Substitutions in a minibinder against a Gordonia WXG100 protein

The target was the WXG100 family type VII secretion target from Gordonia.

Target sequence: MTRIHRIDLDQFDRVVRLMASFEEALEDAEIELAKITTDLPKSWEGTTADAFFDESADWTAAAKESRDELKRLRAVGEMIITNYHRAFRANAQMLNGL

Starting minibinder: MSKKLLKKFIIRILEEFEDILEEAEELEEELEEDDPDGDPDDWKEKVLKKLRENAIKNIDFIDAILKFVEQ

Predicted starting complex, target first:
């Protein structure tokens, strides 16, 4: 049970857009990391290189999990907005006698 | 040459996450001012907190990679 029936739509939309920006940044980082790992193995070997590749793999897995979670949260947010618009429109029609 | 190009790409990615962190922090401050009742279950607040925490982790990782490449 919430006190507020209305949502600050501008703020909500900014949050949704920020989520999309974050997902894009993760994708960009994954692409650039792949370039780094492709270029470095040719000229770089040893224990330090092995550690770098292990850390990069761990980050890539975590990044994919983060992207999946953010997609689910964004879908929830889009549903909230859609339901709000339906409720707002119905309330406006009732007030106007339509 | 290759190292210079890699550093440039890494720095660009670091800047992207730093920008996201700054915007998330600004939005979190706006929510606190606009909602004096402080509803902790607000979807917006939960999402922004997750974005901030994840941005910090990514900034830390990208910074470590940059220092590693500089060796």

All structures and binding outcomes described here came from computational prediction, and none was measured.

1. Put simply, N58S was predicted to make the binder hold the target more tightly than the starting design did. In the binder's second helix, both asparagine and serine formed a hydrogen bond to target W59. The shorter serine may have fitted more easily beside that bulky ring, although the contacts showed no difference. This candidate became the reference, the best design so far, on which new candidates were built and against which they were judged.

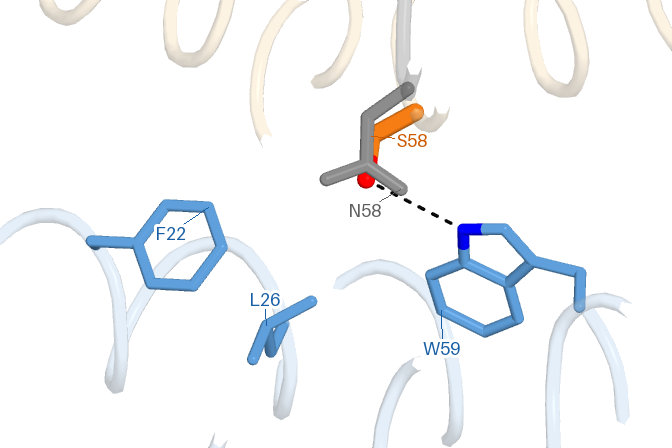
Binder N58S near target F22, L26 and W59, with the old side chain in gray, the new one in orange and target residues in blue. Here and below, any dashes link polar atoms that lie close in one sampled model; the text goes by what most predictions agree on, which may be fewer bonds.

2. With D41H applied, predicted binding was greatly enhanced. Neither residue at this second-helix position made steady contact with the target. Elsewhere, binder L27 reached target V15, binder D39 met target I80, and binder E30 gained a backbone hydrogen bond with target Q11, while binder K50 lost its salt bridge to target E69. Removing a charge from an acidic stretch may have helped the helix settle, an indirect effect at most. The candidate became the reference.

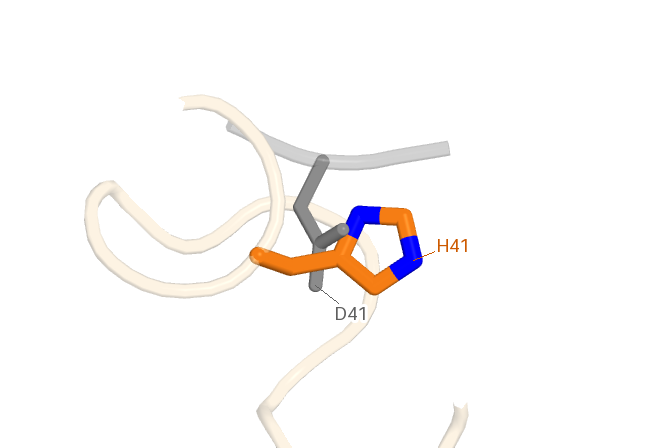
Binder D41H, with no target residue near enough to be drawn.

3. Given W43F, the model expected sharply diminished binding. In the second helix, tryptophan had rested against target F12, V15, M19, L73, V76, G77 and I80 and formed a hydrogen bond to the backbone of L73. Phenylalanine lost V15, M19 and that bond. The site apparently suited both the breadth of the indole ring and its NH donor, and W43 was retained.

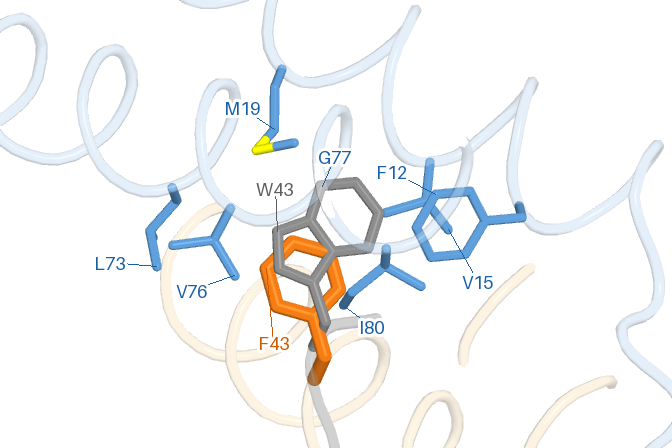
Binder W43F among target F12, V15, M19, L73, V76, G77 and I80.

4. The combined I20L, E32A and I65W change was about neutral for predicted binding. In the first helix, leucine 20 kept the contacts with target L18, S21 and F22, and position 32 stayed off the interface. In the second, tryptophan 65 added target E32, L33 and I36 to the existing contact with F52. The broader contact brought no net advantage in this combination, and the reference stood.

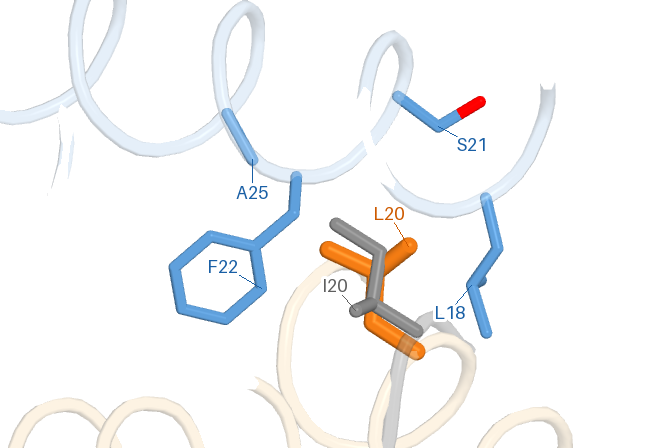
Binder I20L beside target L18, S21, F22 and A25.

5. L6V had essentially no effect on computed binding. Near the start of the first helix, valine met target I36 as leucine had, which suggested that a smaller hydrophobic group sufficed. The backbone hydrogen bond between binder E30 and target Q11 disappeared without evident cost. The substitution was not kept.

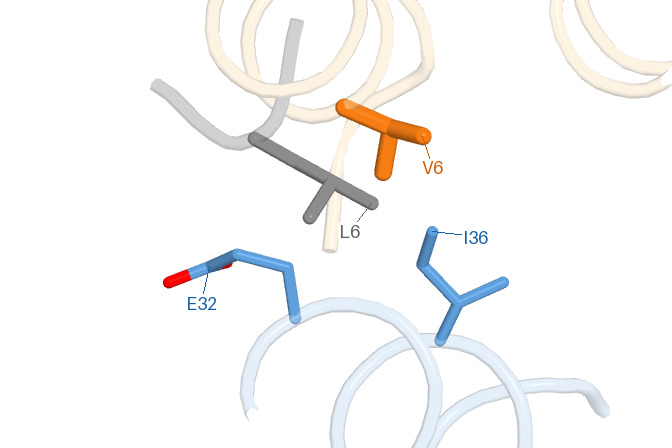
Binder L6V beside target E32 and I36.

6. Taken together, K44V, I62Y and I65Y appeared to disfavor binding in the model. All lay in the second helix. Lysine 44 had lain along target Q11, F12 and V15, with hydrogen bonds to Q11 and the backbone of D8, whereas valine made no steady contact. Tyrosine 62 lost a marginal contact with target A29, tyrosine 65 stayed on target F52, and the binder shifted on the target. Valine's short reach was a plausible cause, but it was not tested alone. The reference was unchanged.

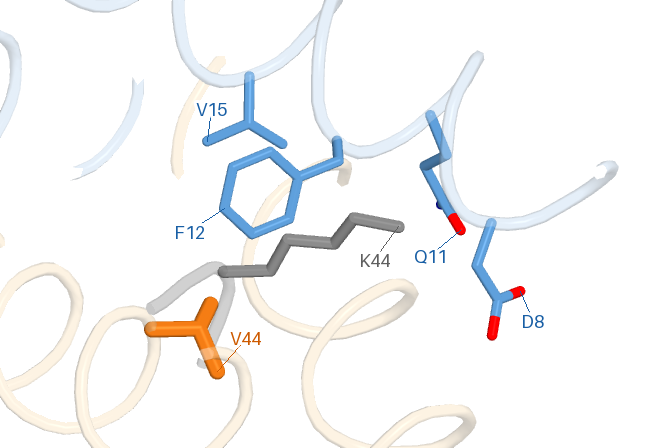
Binder K44V with target D8, Q11, F12 and V15.

7. In short, P40L, K44M and I62F were predicted to make the binder stick more tightly. Along the second helix, leucine 40 kept target I80 and exchanged I7 for F12 and I81. Methionine 44 gave up lysine's hydrogen bonds but still covered target Q11, F12 and V15. Phenylalanine 62 settled against target A29 and W59, where isoleucine had only grazed A29. Fuller hydrophobic packing probably contributed, though no single substitution could be credited. All three entered the new reference.

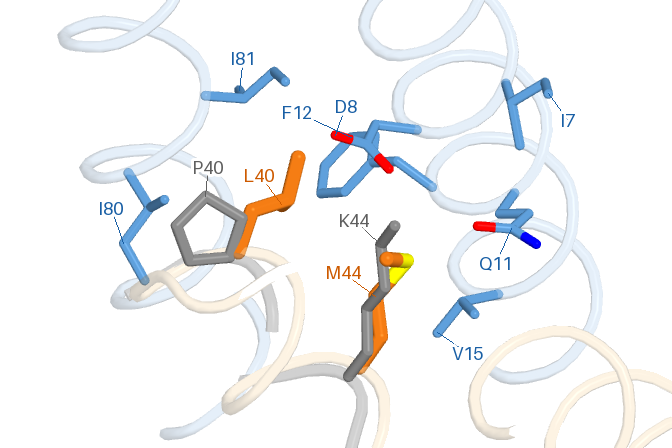
Binder K44M and P40L with target I7, D8, Q11, F12, V15, I80 and I81.

8. With S2T applied, modelled binding was maintained. The position lay in the binder's opening loop, where neither serine nor threonine steadily engaged the target. Binder L40 lost its contact with target I81 at no apparent cost, and the reference kept serine.

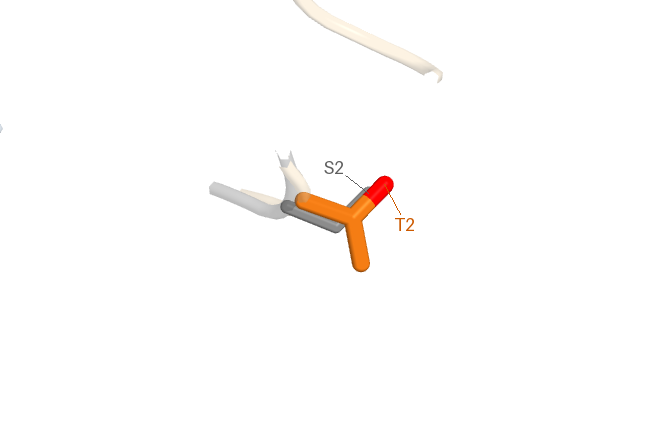
Binder S2T, with no target residue close enough to show.

9. Given I13V, D39P and W43F, the model expected diminished binding. Valine 13, in the first helix, kept target A29 and E32 but lost D28, and proline 39, at the start of the second, loosened the contact with target I80. Phenylalanine 43 again gave up target V15, M19 and the hydrogen bond to L73. Its earlier effect alone made it the likeliest cause, although binder E23 and E26 also lost salt bridges to target R14. The candidate was set aside.

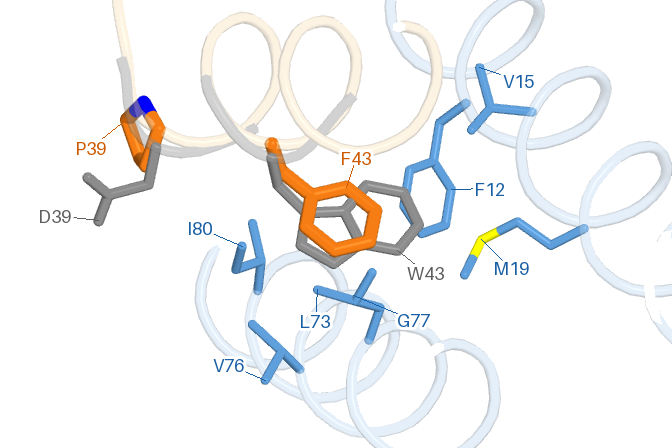
Binder W43F and D39P with target residues including F12, V15, M19, L73 and I80.

10. The K50V change was predicted to be neutral for binding. This second-helix lysine had formed a salt bridge with target E69. Valine leaned on target L70 instead, and binder N54 gained contact with target S66. Either the new packing offset the lost ion pair or that pair had contributed little. The reference retained K50.

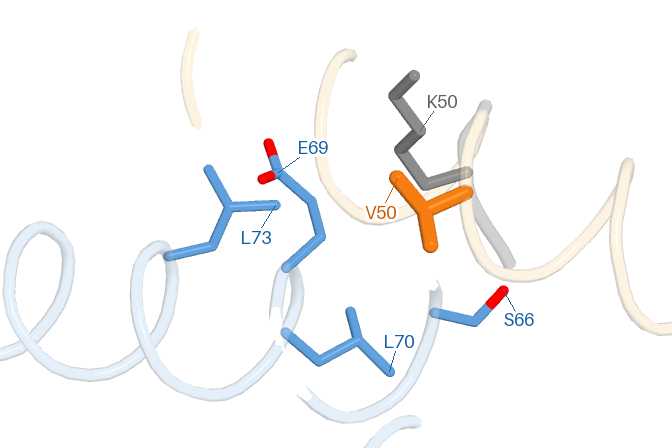
Binder K50V near target S66, E69, L70 and L73.

11. F9N, E16P and L31M together had no appreciable effect on predicted binding. Within the first helix, asparagine 9 preserved the contact with target E32 and added a hydrogen bond to it. Proline 16 loosened the contact with target A25 but removed a negative charge near target D28. Methionine 31, like leucine, only brushed target Q11. Proline usually strains a helix, so opposing effects may have cancelled. None was carried forward.

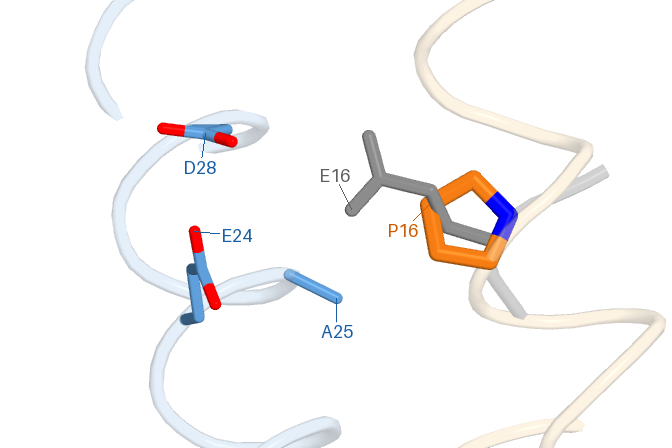
Binder E16P near target E24, A25 and D28.

12. Taken on its own, D39E appeared binding-neutral in the model. The longer acid rested against target I80 from the start of the second helix, as aspartate had. Binder E23 and E26 lost their salt bridges to target R14, a sign that these pairs mattered little. The reference stayed as it was.

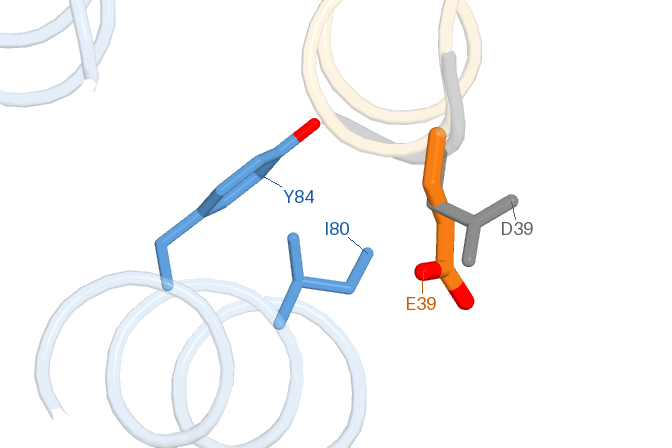
Binder D39E beside target I80 and Y84.

13. Put simply, I13G, E23T and L40E were predicted to leave the binder holding about as tightly as before. Glycine 13 gave up target D28, A29 and E32, while threonine 23 kept target L18 but lost the salt bridge to R14. Glutamate 40 retained target F12 and lost I80 and I81. New contacts from binder F9 to target L33 and I36, and from binder F68 to target A51, may have compensated. The candidate was not adopted.

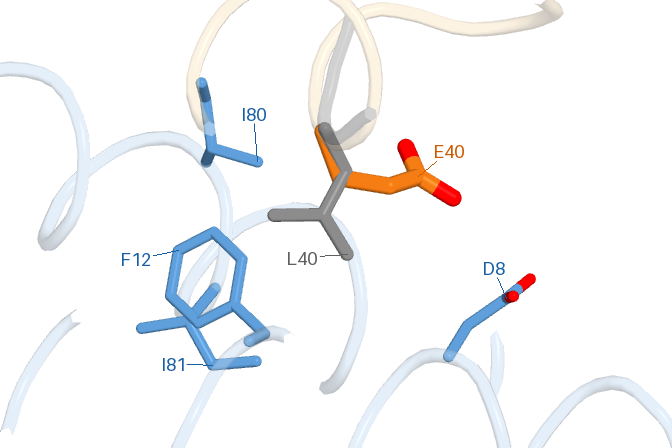
Binder L40E with target D8, F12, I80 and I81.

14. With E30N, L48W and K50R applied, computed binding was reduced. In the first helix, asparagine 30 replaced a salt bridge to target R14 with glancing contacts at Q11 and R14. In the second, tryptophan 48 lost leucine's contact with target V15, perhaps because it was too large to sit in the same place. Arginine 50 preserved the bridge to target E69. Binder positions 30 and 48 thus seemed the likelier causes, but could not be separated. The reference stood.

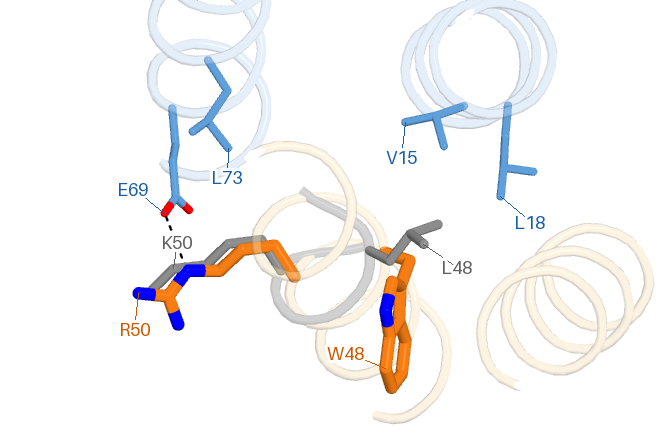
Binder K50R and L48W with target V15, L18, E69 and L73.

15. L5E left predicted binding about the same. Neither side chain at this first-helix position had a steady partner on the target, which probably explained the tolerance for a charge. Binder M1 gained a backbone hydrogen bond with target D39, while the bridges from binder E23 and E26 to target R14 again lapsed. The substitution was not retained.

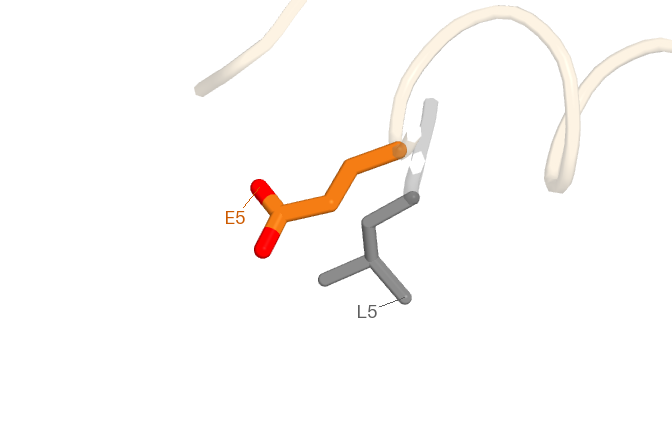
Binder L5E, with no target residue within drawing range.

16. The E26Q change was neutral for modelled binding. Replacing this first-helix acid with an amide of similar size reduced its salt bridge with target R14 to a faint contact. This was more direct evidence that the bridge was dispensable, possibly because binder E23 and E30 paired with the same arginine. The reference kept E26.

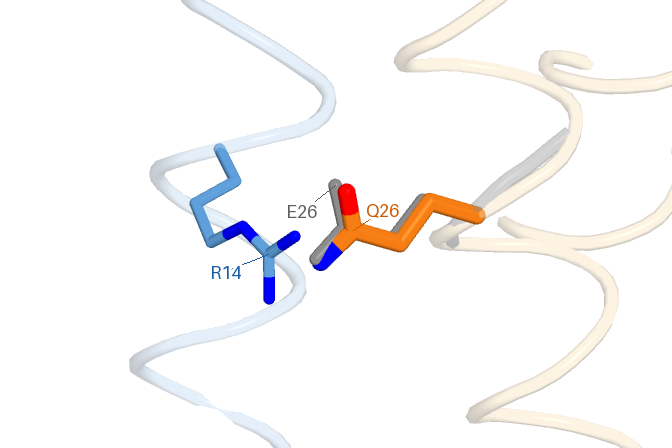
Binder E26Q beside target R14.

17. L6F, I13F and D34G together had little effect on expected binding. In the first helix, phenylalanine 6 met target I36 and phenylalanine 13 met target D28, A29 and E32, just as their aliphatic predecessors had. Glycine 34 removed both a hydrogen bond to target Q11 and a like charge near target D8, changes that may have balanced. The reference was retained.

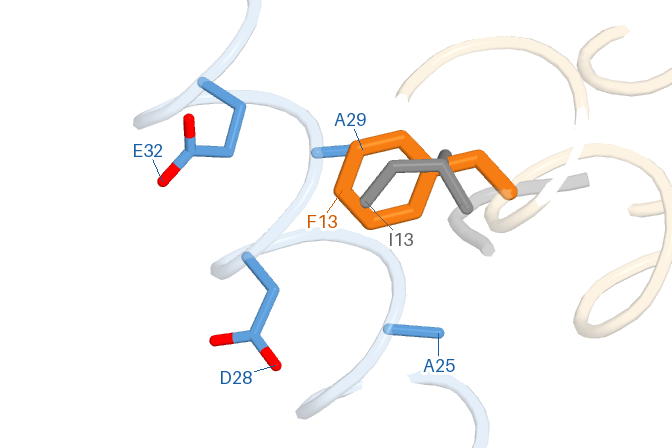
Binder I13F near target A25, D28, A29 and E32.

18. Taken as a set, L40W, W43M and F62Y appeared to disfavor binding strongly in the model. Tryptophan 40 kept target I80 but lost F12 and I81. Methionine 43 made no steady contact, leaving the hydrophobic site around target L73 without its indole partner. Tyrosine 62 kept target A29 and W59 and added a hydrogen bond to the backbone of A29. Losing binder W43 was probably the main cost, although this candidate did not isolate it. None of these substitutions was kept.

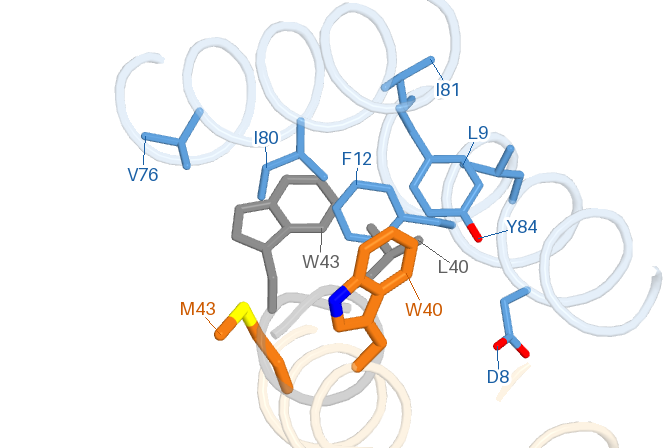
Binder L40W and W43M with target residues including F12, V76, I80, I81 and Y84.

The best design overall was candidate 7, which carried P40L, D41H, K44M, N58S and I62F. It was predicted to bind far better than the starting design, and its interface was modelled with confidence.

Final sequence: MSKKLLKKFIIRILEEFEDILEEAEELEEELEEDDPDGDLHDWMEKVLKKLRENAIKSIDFFDAILKFVEQ

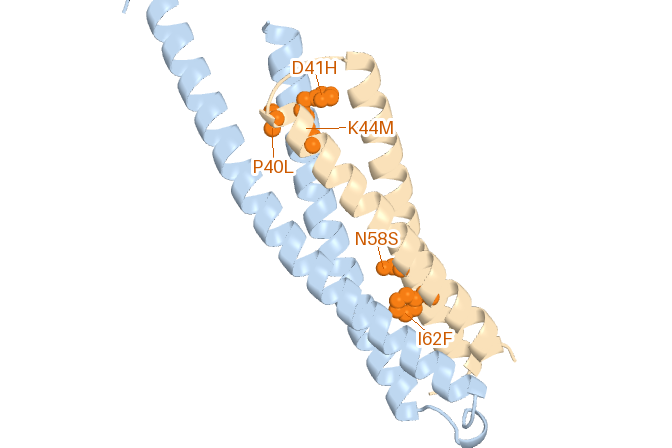
The whole final complex, with the target in pale blue, the binder in pale orange and side chains that differ from the start as orange spheres.

The predictions favored a binder that laid hydrophobic side chains along the target's helices, with the clearest preference at binder position 43. Tryptophan there spanned the patch around target F12, V15, M19 and I80 and bonded to the backbone of L73, and every candidate that replaced it fared worse. Binder L40, M44 and F62 were favored as a group, placing aliphatic and thioether side chains on target F12 and an aromatic ring on target A29 and W59, although glutamate at 40 was tolerated in one combination. Serine at binder position 58 and histidine at 41 each helped alone, the latter greatly and without a steady contact of its own. Binder F17, V47, L51, F61 and F68 supplied further nonpolar contacts but were never varied.

The predictions were more permissive at binder positions 6, 9, 13, 20 and 50, and the salt bridges from binder E23 and E26 to target R14 seemed expendable. Extra bulk at binder positions 6, 13 or 65 brought no gain in the combinations tried. Above all, the predictions argued against replacing binder W43. Less certainly, because the evidence came from grouped substitutions, they also argued against a short side chain at binder position 44, a bulky one at 48 and removal of the acid at 30.